# Side-chain swaps in an antibody against Hfq

Hfq is a bacterial RNA-binding protein that helps small regulatory RNAs pair with messenger RNAs. The site considered here consisted mostly of its beta strands and adjoining loops, where hydrophobic side chains lay among charged and polar ones.

Hfq sequence: MAYPDFNADKPSAKKKGKKSHEKNRKPQDLFLLSARRNRTSVTVFLVNGFQMRGVITGFDSFVVILESDGKQQMLYKHAISTIVPIAAIDLKGAEESEE

Starting antibody Fv: VH: QVQLVQSGAEVKKPGASVKVSCKASGYTFADQFIHWVRQAPGQGLEWMGYIEPYSGDTKYNEKFKGKATMTSDTSASTAYMELSSLRSDDTAVYYCARESPFTAFSLAYWGQGTTVTVSS VL: DIVMTQSPSTLSASVGDRVTITCKASQSIIGNLAWYQQKPGKAPKLLISDASSLQSGVPSRFSGSGSGTEFTLTISSLQPDDFATYFCQQTRLPPLTFGQGTKLEIK

Here is the predicted structure of the unmutated complex.
């Protein structure tokens, strides 16, 4: 199992390069945005070995908000090893931010 | 308030099928995995598999592939497990269970169990 | 498959006793371990998740410990309601597997 370097930088960036100083979205931002938008169920593997389930409802550069059963937990990204979605996340538009 | 209510006991002959239902209430059915666990008379617990109702994604214990089929109906907040080609050693209590909030694979909520008896 | 082995298979004890049940995994499951209580004719009841996290409504006399391959469930002062069968379960990876059970009987 991979342990990705998990740094979700909340984009100050313009969508598809619209803002003058940030034209580029990192793959993790696109992953998290899509998971949140589609309410894709995820399993979050923590570095301590715990496995959490829920829907990502928010995130920024430092945290991910996970919701389950109407309850919320905030997870610090440095505690996360891997996020595994139940269905594949389409990153097809990720390269648009390189324009 | 989370409740899982299962269908009633079934007596079947070898070769028949049975479909056990598990009706959920007190939470958003689509958002939580439902597991199936069996317990043969006087025996321990055996994990059979799970379904995620939102996606229909399933995972089966290899032992029960081809025997068990897990489905769900989100509009009825109900999970189902069908057992095919029943044999006497399929006689057991079958439980549905839901995971704890946030915690994968720990089963906090259980149905009352459905006894399936297979006899000639 | 991860094999879970409980000991003892049967334990006789008196009200007020401190009892310990052991669960061993055939490979490391880190802390991915749950404990269940089951009374005759009833569904299992989750007591502990993640080796040591006590479920809401479970009396504080129950505690769990361990990591890696060896885990314990402890009841600090046995009450009449505690006579039941106890199962451990690894929650690490499918297929999920249970220990064979420990029957706790009144002496």
């Amino acid at each position: 199992m991979a342990y990705p370097d998990f740094n979700a930088d909340k984009p100050s960036a313009k969508k598809k390069g619209k803002k003058s100083h940030e034209k580029n979205r990192k793959p993790q931002d696109l992953f998290l945005l899509s998971a949140r938008r589609n309410r894709t169920s995820v399993t979050v593997f923590l570095v301590n070995g715990f496995q959490m389930r829920g829907v990502i409802t928010g995130f920024d550069s430092f945290v991910v908000i996970l919701e389950s059963d109407g309850k919320q937990q905030m997870l610090y990204k440095h505690a996360i090893s891997t996020i595994v979605p139940i269905a594949a996340i389409d990153l097809k538009g990720a390269e648009e931010s390189e324009e | 308030q989370v409740q899982l209510v299962q269908s009633g006991a079934e007596v079947k002959k070898p070769g028949a099928s049975v479909k056990v239902s598990c009706k959920a209430s007190g939470y958003t059915f689509a958002d939580q995995f439902i597991h199936w666990v069996r317990q043969a008379p006087g025996q321990g617990l055996e994990w059979m598999g799970y379904i995620e109702p939102y996606s229909g994604d399933t995972k089966y214990n290899e032992k029960f592939k081809g025997k068990a089929t897990m489905t769900s109906d989100t509009s009825a907040s109900t999970a189902y497990m069908e057992l095919s080609s029943l044999r006497s050693d399929d006689t057991a209590v079958y439980y549905c269970a839901r995971e704890s909030p946030f915690t994968a694979f720990s089963l906090a909520y259980w149905g009352q169990g459905t006894t399936v008896t297979v006899s000639s | 498959d991860i094999v879970m082995t409980q000991s003892p298979s049967t334990l006789s004890a008196s009200v007020g006793d401190r009892v310990t049940i052991t669960c061993k995994a055939s490979q490391s499951i880190i802390g991915n371990l749950a404990w269940y209580q089951q009374k005759p004719g009833k569904a299992p009841k989750l007591l502990i998740s993640d080796a040591s996290s006590l479920q809401s409504g479970v009396p504080s006399r129950f505690s769990g410990s361990g990591s890696g391959t060896e885990f314990t469930l402890t009841i600090s002062s046995l009450q009449p309601d505690d006579f039941a069968t106890y199962f451990c379960q690894q929650t690490r990876l499918p297929p999920l597997t249970f220990g064979q059970g420990t029957k706790l009987e009144i002496k």

Residues are numbered sequentially along each chain, not by an antibody convention. Each design was compared with its parent sequence, the best one up to that point. All structures and binding outcomes below came from prediction, and none was measured.

## Heavy-chain F102Y

This swap was computed to be strongly unfavorable. Heavy-chain F102, in CDR-H3, had nestled among Hfq M52, L66, E67, S68, K71, Q72 and Q73, with a backbone hydrogen bond to Hfq R53. With tyrosine, the antibody could no longer be placed reliably, suggesting that the pocket had no room or polar partner for an added hydroxyl.

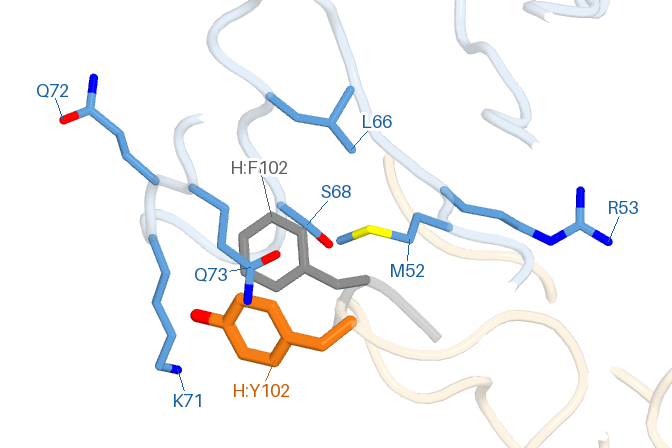
Heavy-chain F102Y is overlaid on the parent pose, with the old side chain gray, the new one orange, and Hfq residues including M52, L66 and Q73 blue. Here and below, any dashes link polar atoms that lie close in one sampled model; the description keeps to bonds found in a majority of the models.

## Heavy-chain F102S

Serine at the same position was also computed to be strongly unfavorable, and gave no dependable model of the complex. So small and polar a side chain probably could not replace the ring's packing against Hfq M52, L66 and their neighbors.

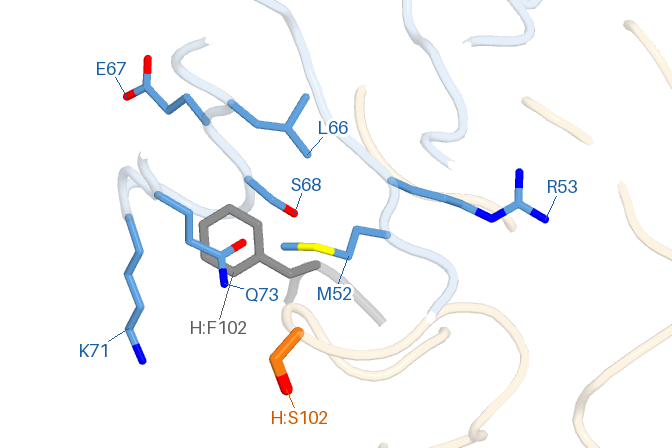
Heavy-chain F102S is shown with Hfq residues including M52, R53 and L66.

## Heavy-chain F33Q

The computed effect of this CDR-H1 swap was neutral, and it was not kept. Phenylalanine had rested against Hfq R53, which glutamine only grazed. Packing by heavy-chain D57, P101 and F105 also disappeared, so these contacts seemed dispensable.

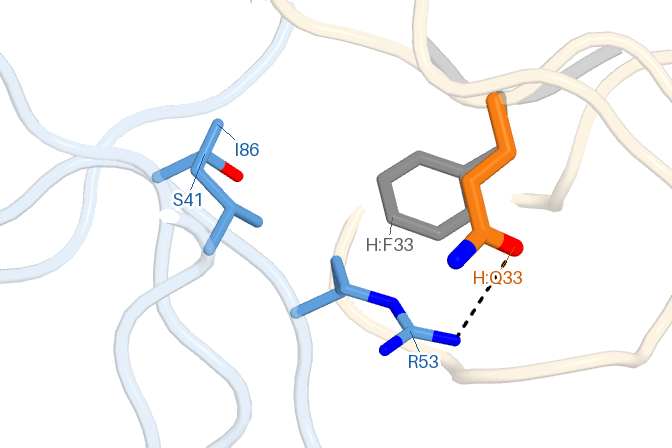
Heavy-chain F33Q appears beside Hfq S41, R53 and I86.

## Light-chain N32Y

Tyrosine at this CDR-L1 position was computed to be highly unfavorable. The asparagine had hydrogen-bonded to the backbone of Hfq G49, whereas the variant had no trustworthy binding arrangement. A bulky ring may not have fitted where a short amide approached the target's main chain.

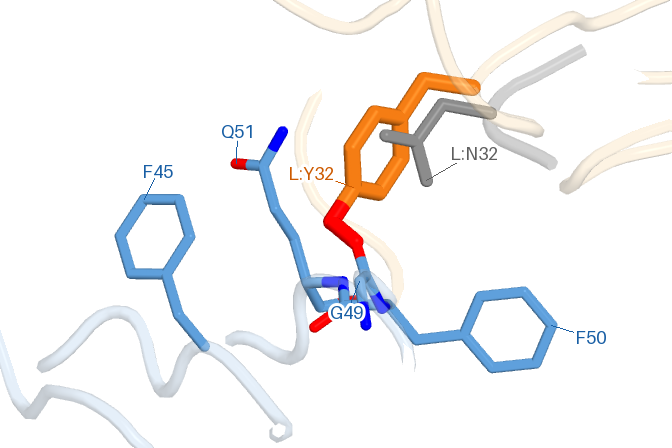
Light-chain N32Y is drawn with Hfq F45, G49, F50 and Q51.

## Heavy-chain E52W

This CDR-H2 design was computed to be about level with the parent sequence, which stayed in place. Glutamate had hydrogen-bonded to Hfq S41 and leaned on I86. Tryptophan gave up that bond and lay against Hfq T40, S41 and I86, so broader packing may have roughly offset the lost polar contact.

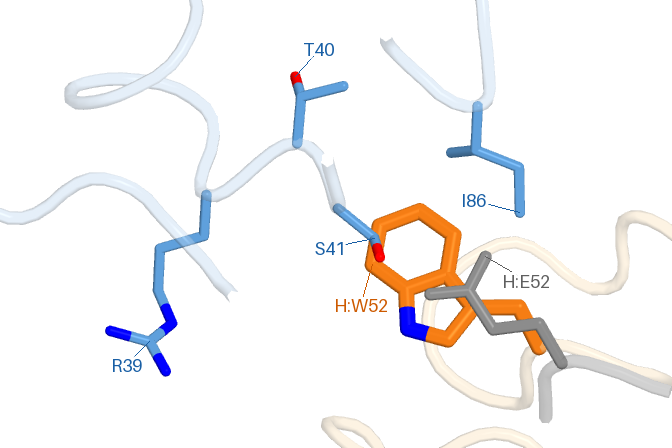
Heavy-chain E52W is shown near Hfq R39, T40, S41 and I86.

## Light-chain D50I

Isoleucine in CDR-L2 was computed to make little difference and was not adopted. Both side chains touched Hfq F50, and the more hydrophobic one brought no evident advantage. Elsewhere, some packing contacts were exchanged, and heavy-chain D31 lost its salt bridge to Hfq R39.

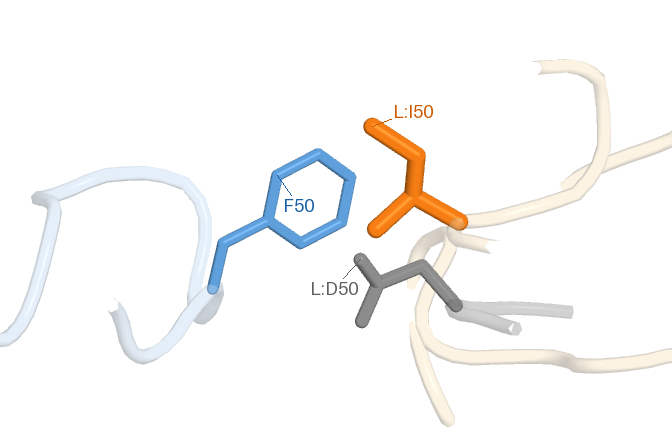
Light-chain D50I appears next to Hfq F50.

## Heavy-chain Y54R

This CDR-H2 swap was computed to be strongly favorable, and the design became the parent sequence. Tyrosine had only brushed Hfq N38 and R39. Arginine put a positive charge close to Hfq R39, which would ordinarily be repulsive, while packing against Hfq R53 and G49 decreased elsewhere. The contacts did not explain the gain.

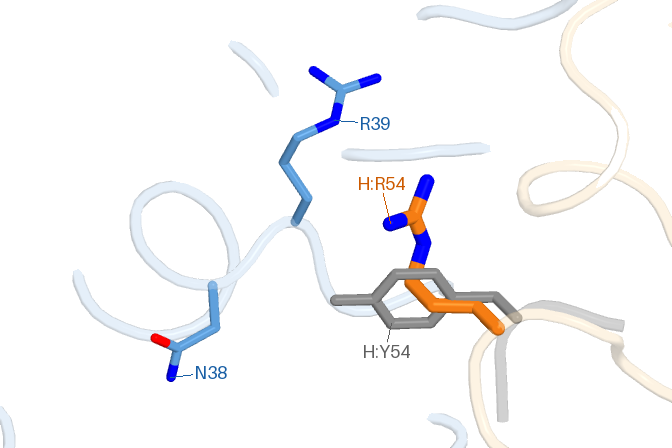
Heavy-chain Y54R is drawn beside Hfq N38 and R39.

## Heavy-chain Y109K

Lysine at the end of CDR-H3 was computed to be strongly unfavorable. Tyrosine had made only glancing contact with Hfq D69, and lysine made no lasting contact with the target. However, heavy-chain R98 lost its salt bridge to Hfq D69, while heavy-chain D31 left Hfq R39 and approached the like-charged D69. The tyrosine may have helped hold these neighbors in position.

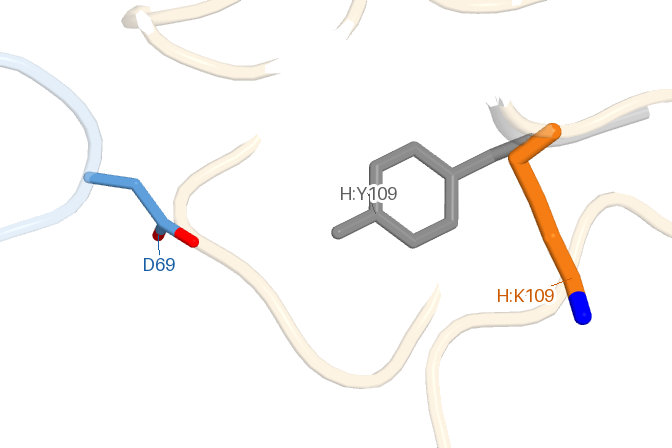
Heavy-chain Y109K is shown with Hfq D69.

## Heavy-chain A104Y/F105W

Together, these CDR-H3 swaps were computed to be highly unfavorable. Heavy-chain A104 had shared a backbone hydrogen bond with Hfq Q51 and sat against Q51 and R53, which heavy-chain F105 merely skimmed. The variant could not be positioned with confidence. Crowding at the alanine's site was a plausible cause, but neither swap was tested alone.

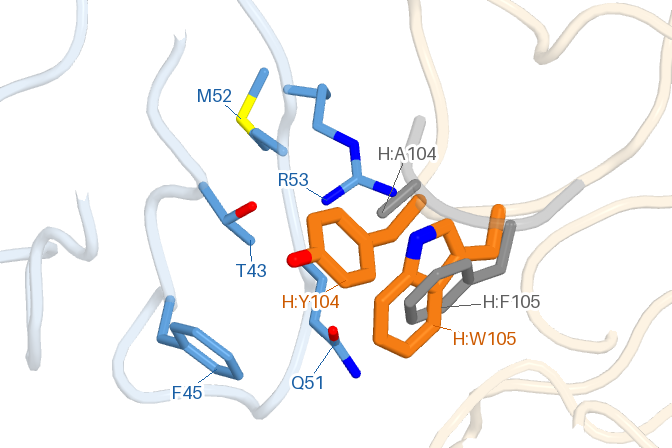
Heavy-chain A104Y/F105W is overlaid on the parent pose beside Hfq T43, F45, Q51, M52 and R53.

## Heavy-chain E99D

Shortening this CDR-H3 acid was computed to be strongly unfavorable. Its salbridge partner, Hfq R53, stayed the same, but two hydrogen bonds vanished: heavy-chain E52 to Hfq S41, and the heavy-chain F102 backbone to Hfq S68. Reaching the arginine with a shorter side chain may have pulled the interface out of alignment.

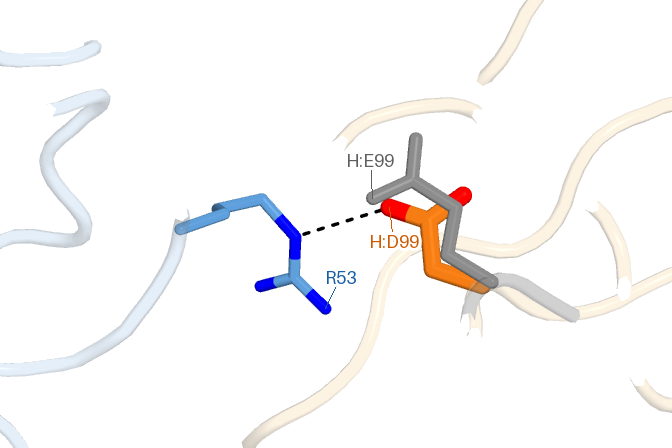
Heavy-chain E99D appears with Hfq R53.

## Heavy-chain R98L

The computed result for leucine here was strongly unfavorable. Arginine, at the base of CDR-H3, had formed a salt bridge with Hfq D69, and without it no reliable complex emerged. Leucine could not pair with an acid, and the loss of the same bridge in heavy-chain Y109K also suggested that this pairing mattered.

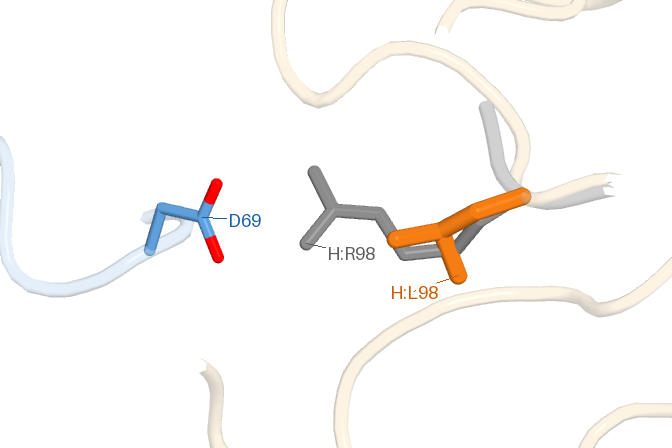
Heavy-chain R98L is overlaid on the parent pose near Hfq D69.

## Light-chain R92V

Valine in CDR-L3 was computed to be unfavorable. Both residues hydrogen-bonded to Hfq Q51 through their backbone, and no other contact changed. The contacts therefore left the preference for arginine unexplained.

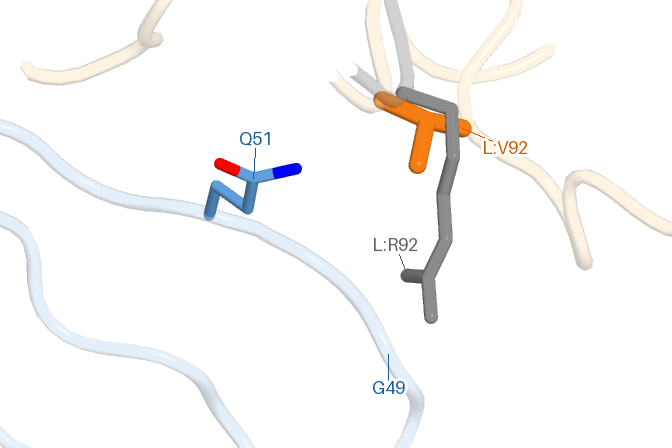
Light-chain R92V is drawn with Hfq G49 and Q51.

## Heavy-chain E52Y

This swap was computed to be favorable and joined heavy-chain Y54R in the parent sequence. Glutamate's hydrogen bond to Hfq S41 gave way to ring packing against S41 and I86, and light-chain I30 regained contact with Hfq G49. Tyrosine may have fitted this partly hydrophobic patch better than the larger tryptophan, although the two were tried in different parent sequences.

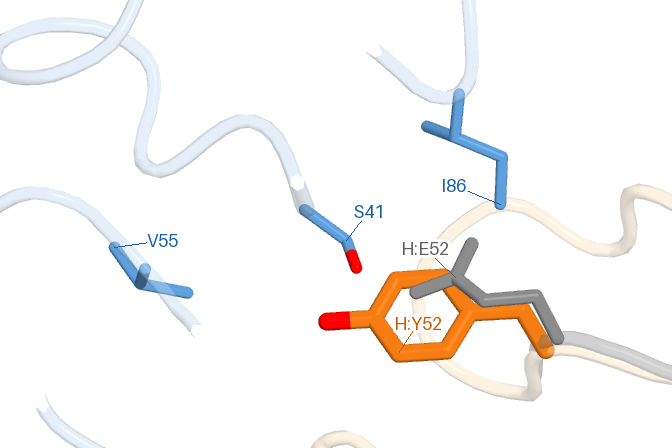
Heavy-chain E52Y is shown beside Hfq S41, V55 and I86.

## Heavy-chain Q32S

A serine at this CDR-H1 position was computed to be unfavorable. Glutamine had hydrogen-bonded to Hfq S68, while serine kept no consistent contact with the target. It was probably too short to span the gap.

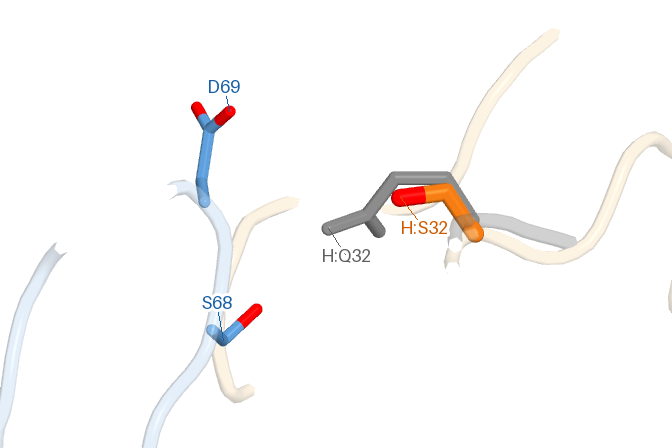
Heavy-chain Q32S appears near Hfq S68 and D69.

## Heavy-chain F33L/S106A

The pair was computed to be favorable, and both swaps were carried forward. Heavy-chain F33 had touched Hfq R53 and I86 in this parent sequence, and leucine retained only I86. Neither serine nor alanine at heavy-chain 106, in CDR-H3, made a persistent target contact.

Nearby, heavy-chain Y52 gained a hydrogen bond to the Hfq R39 backbone, heavy-chain R54 packed against that same arginine, and heavy-chain D57 shifted from Hfq I86 to A87. CDR-H3 gave up some contact with Hfq S68 and D69. A better-seated CDR-H2 may have accounted for the gain, but neither swap could be credited alone.

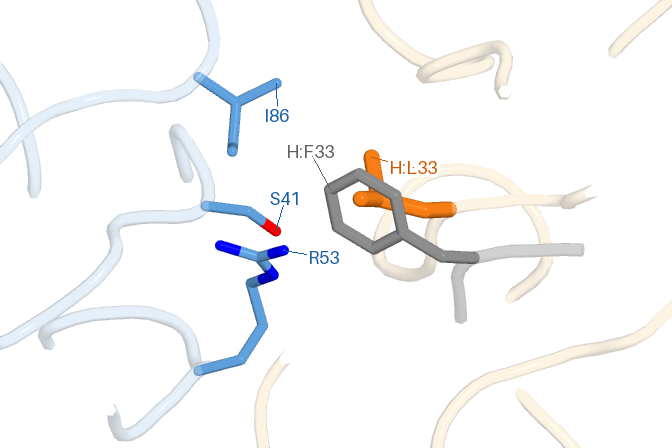
Heavy-chain F33L is drawn with Hfq S41, R53 and I86.

## Heavy-chain D57L

Leucine at this CDR-H2 position was computed to be unfavorable. Aspartate had touched Hfq A87, whereas leucine reached both I86 and A87, and heavy-chain P101 and F105 regained packing. The added contacts did not account for the decline, though a charged residue may have been better suited to solvent at this spot.

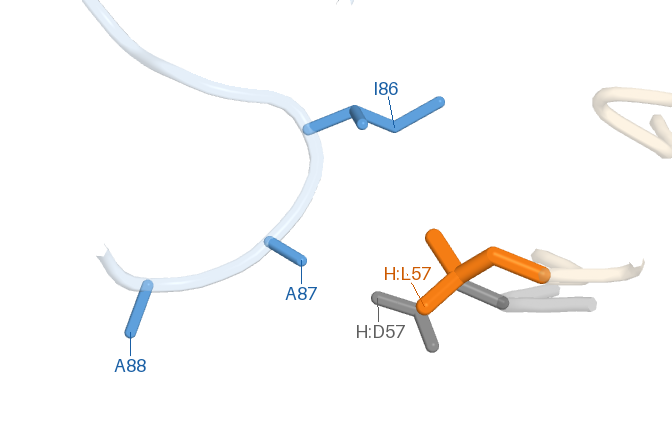
Heavy-chain D57L is shown beside Hfq I86, A87 and A88.

## The best design: heavy-chain F33L/E52Y/Y54R/S106A

The top-ranked design carried these four heavy-chain swaps and an unchanged light chain. It was computed to be far more favorable than the start, with a confidently predicted interface.

Final sequence: VH: QVQLVQSGAEVKKPGASVKVSCKASGYTFADQLIHWVRQAPGQGLEWMGYIYPRSGDTKYNEKFKGKATMTSDTSASTAYMELSSLRSDDTAVYYCARESPFTAFALAYWGQGTTVTVSS VL: DIVMTQSPSTLSASVGDRVTITCKASQSIIGNLAWYQQKPGKAPKLLISDASSLQSGVPSRFSGSGSGTEFTLTISSLQPDDFATYFCQQTRLPPLTFGQGTKLEIK

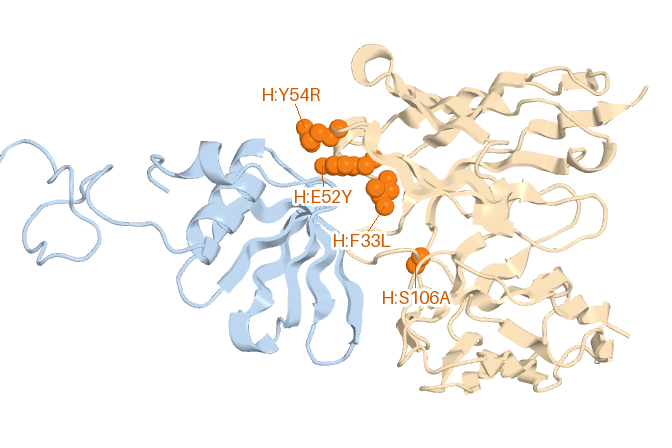
The whole final complex is shown with Hfq pale blue, the antibody pale orange, and side chains that differ from the start as orange spheres.

## What Hfq wanted from a binder

The predictions favored an interface built around CDR-H3. Heavy-chain F102 filled the pocket beside Hfq M52 and L66, where neither tyrosine nor serine could stand in. Heavy-chain R98 paired with Hfq D69, and heavy-chain E99 with Hfq R53, where glutamate's length appeared to matter. Amides were preferred at heavy-chain Q32 and light-chain N32, which hydrogen-bonded to Hfq S68 and G49, respectively.

Around Hfq R39, S41 and I86, the predictions favored tyrosine at heavy-chain 52, arginine at 54, and leucine at 33 together with alanine at 106. They also favored keeping heavy-chain D57 and Y109 and light-chain R92, despite their modest direct contacts.

The swaps to avoid were those that broke the bridge to Hfq D69, shortened the polar side chains at heavy-chain 32 or 99, or added bulk at light-chain 32 or at heavy-chain 104 and 105 together. Extra hydrophobic contact alone was no guarantee of better predicted binding.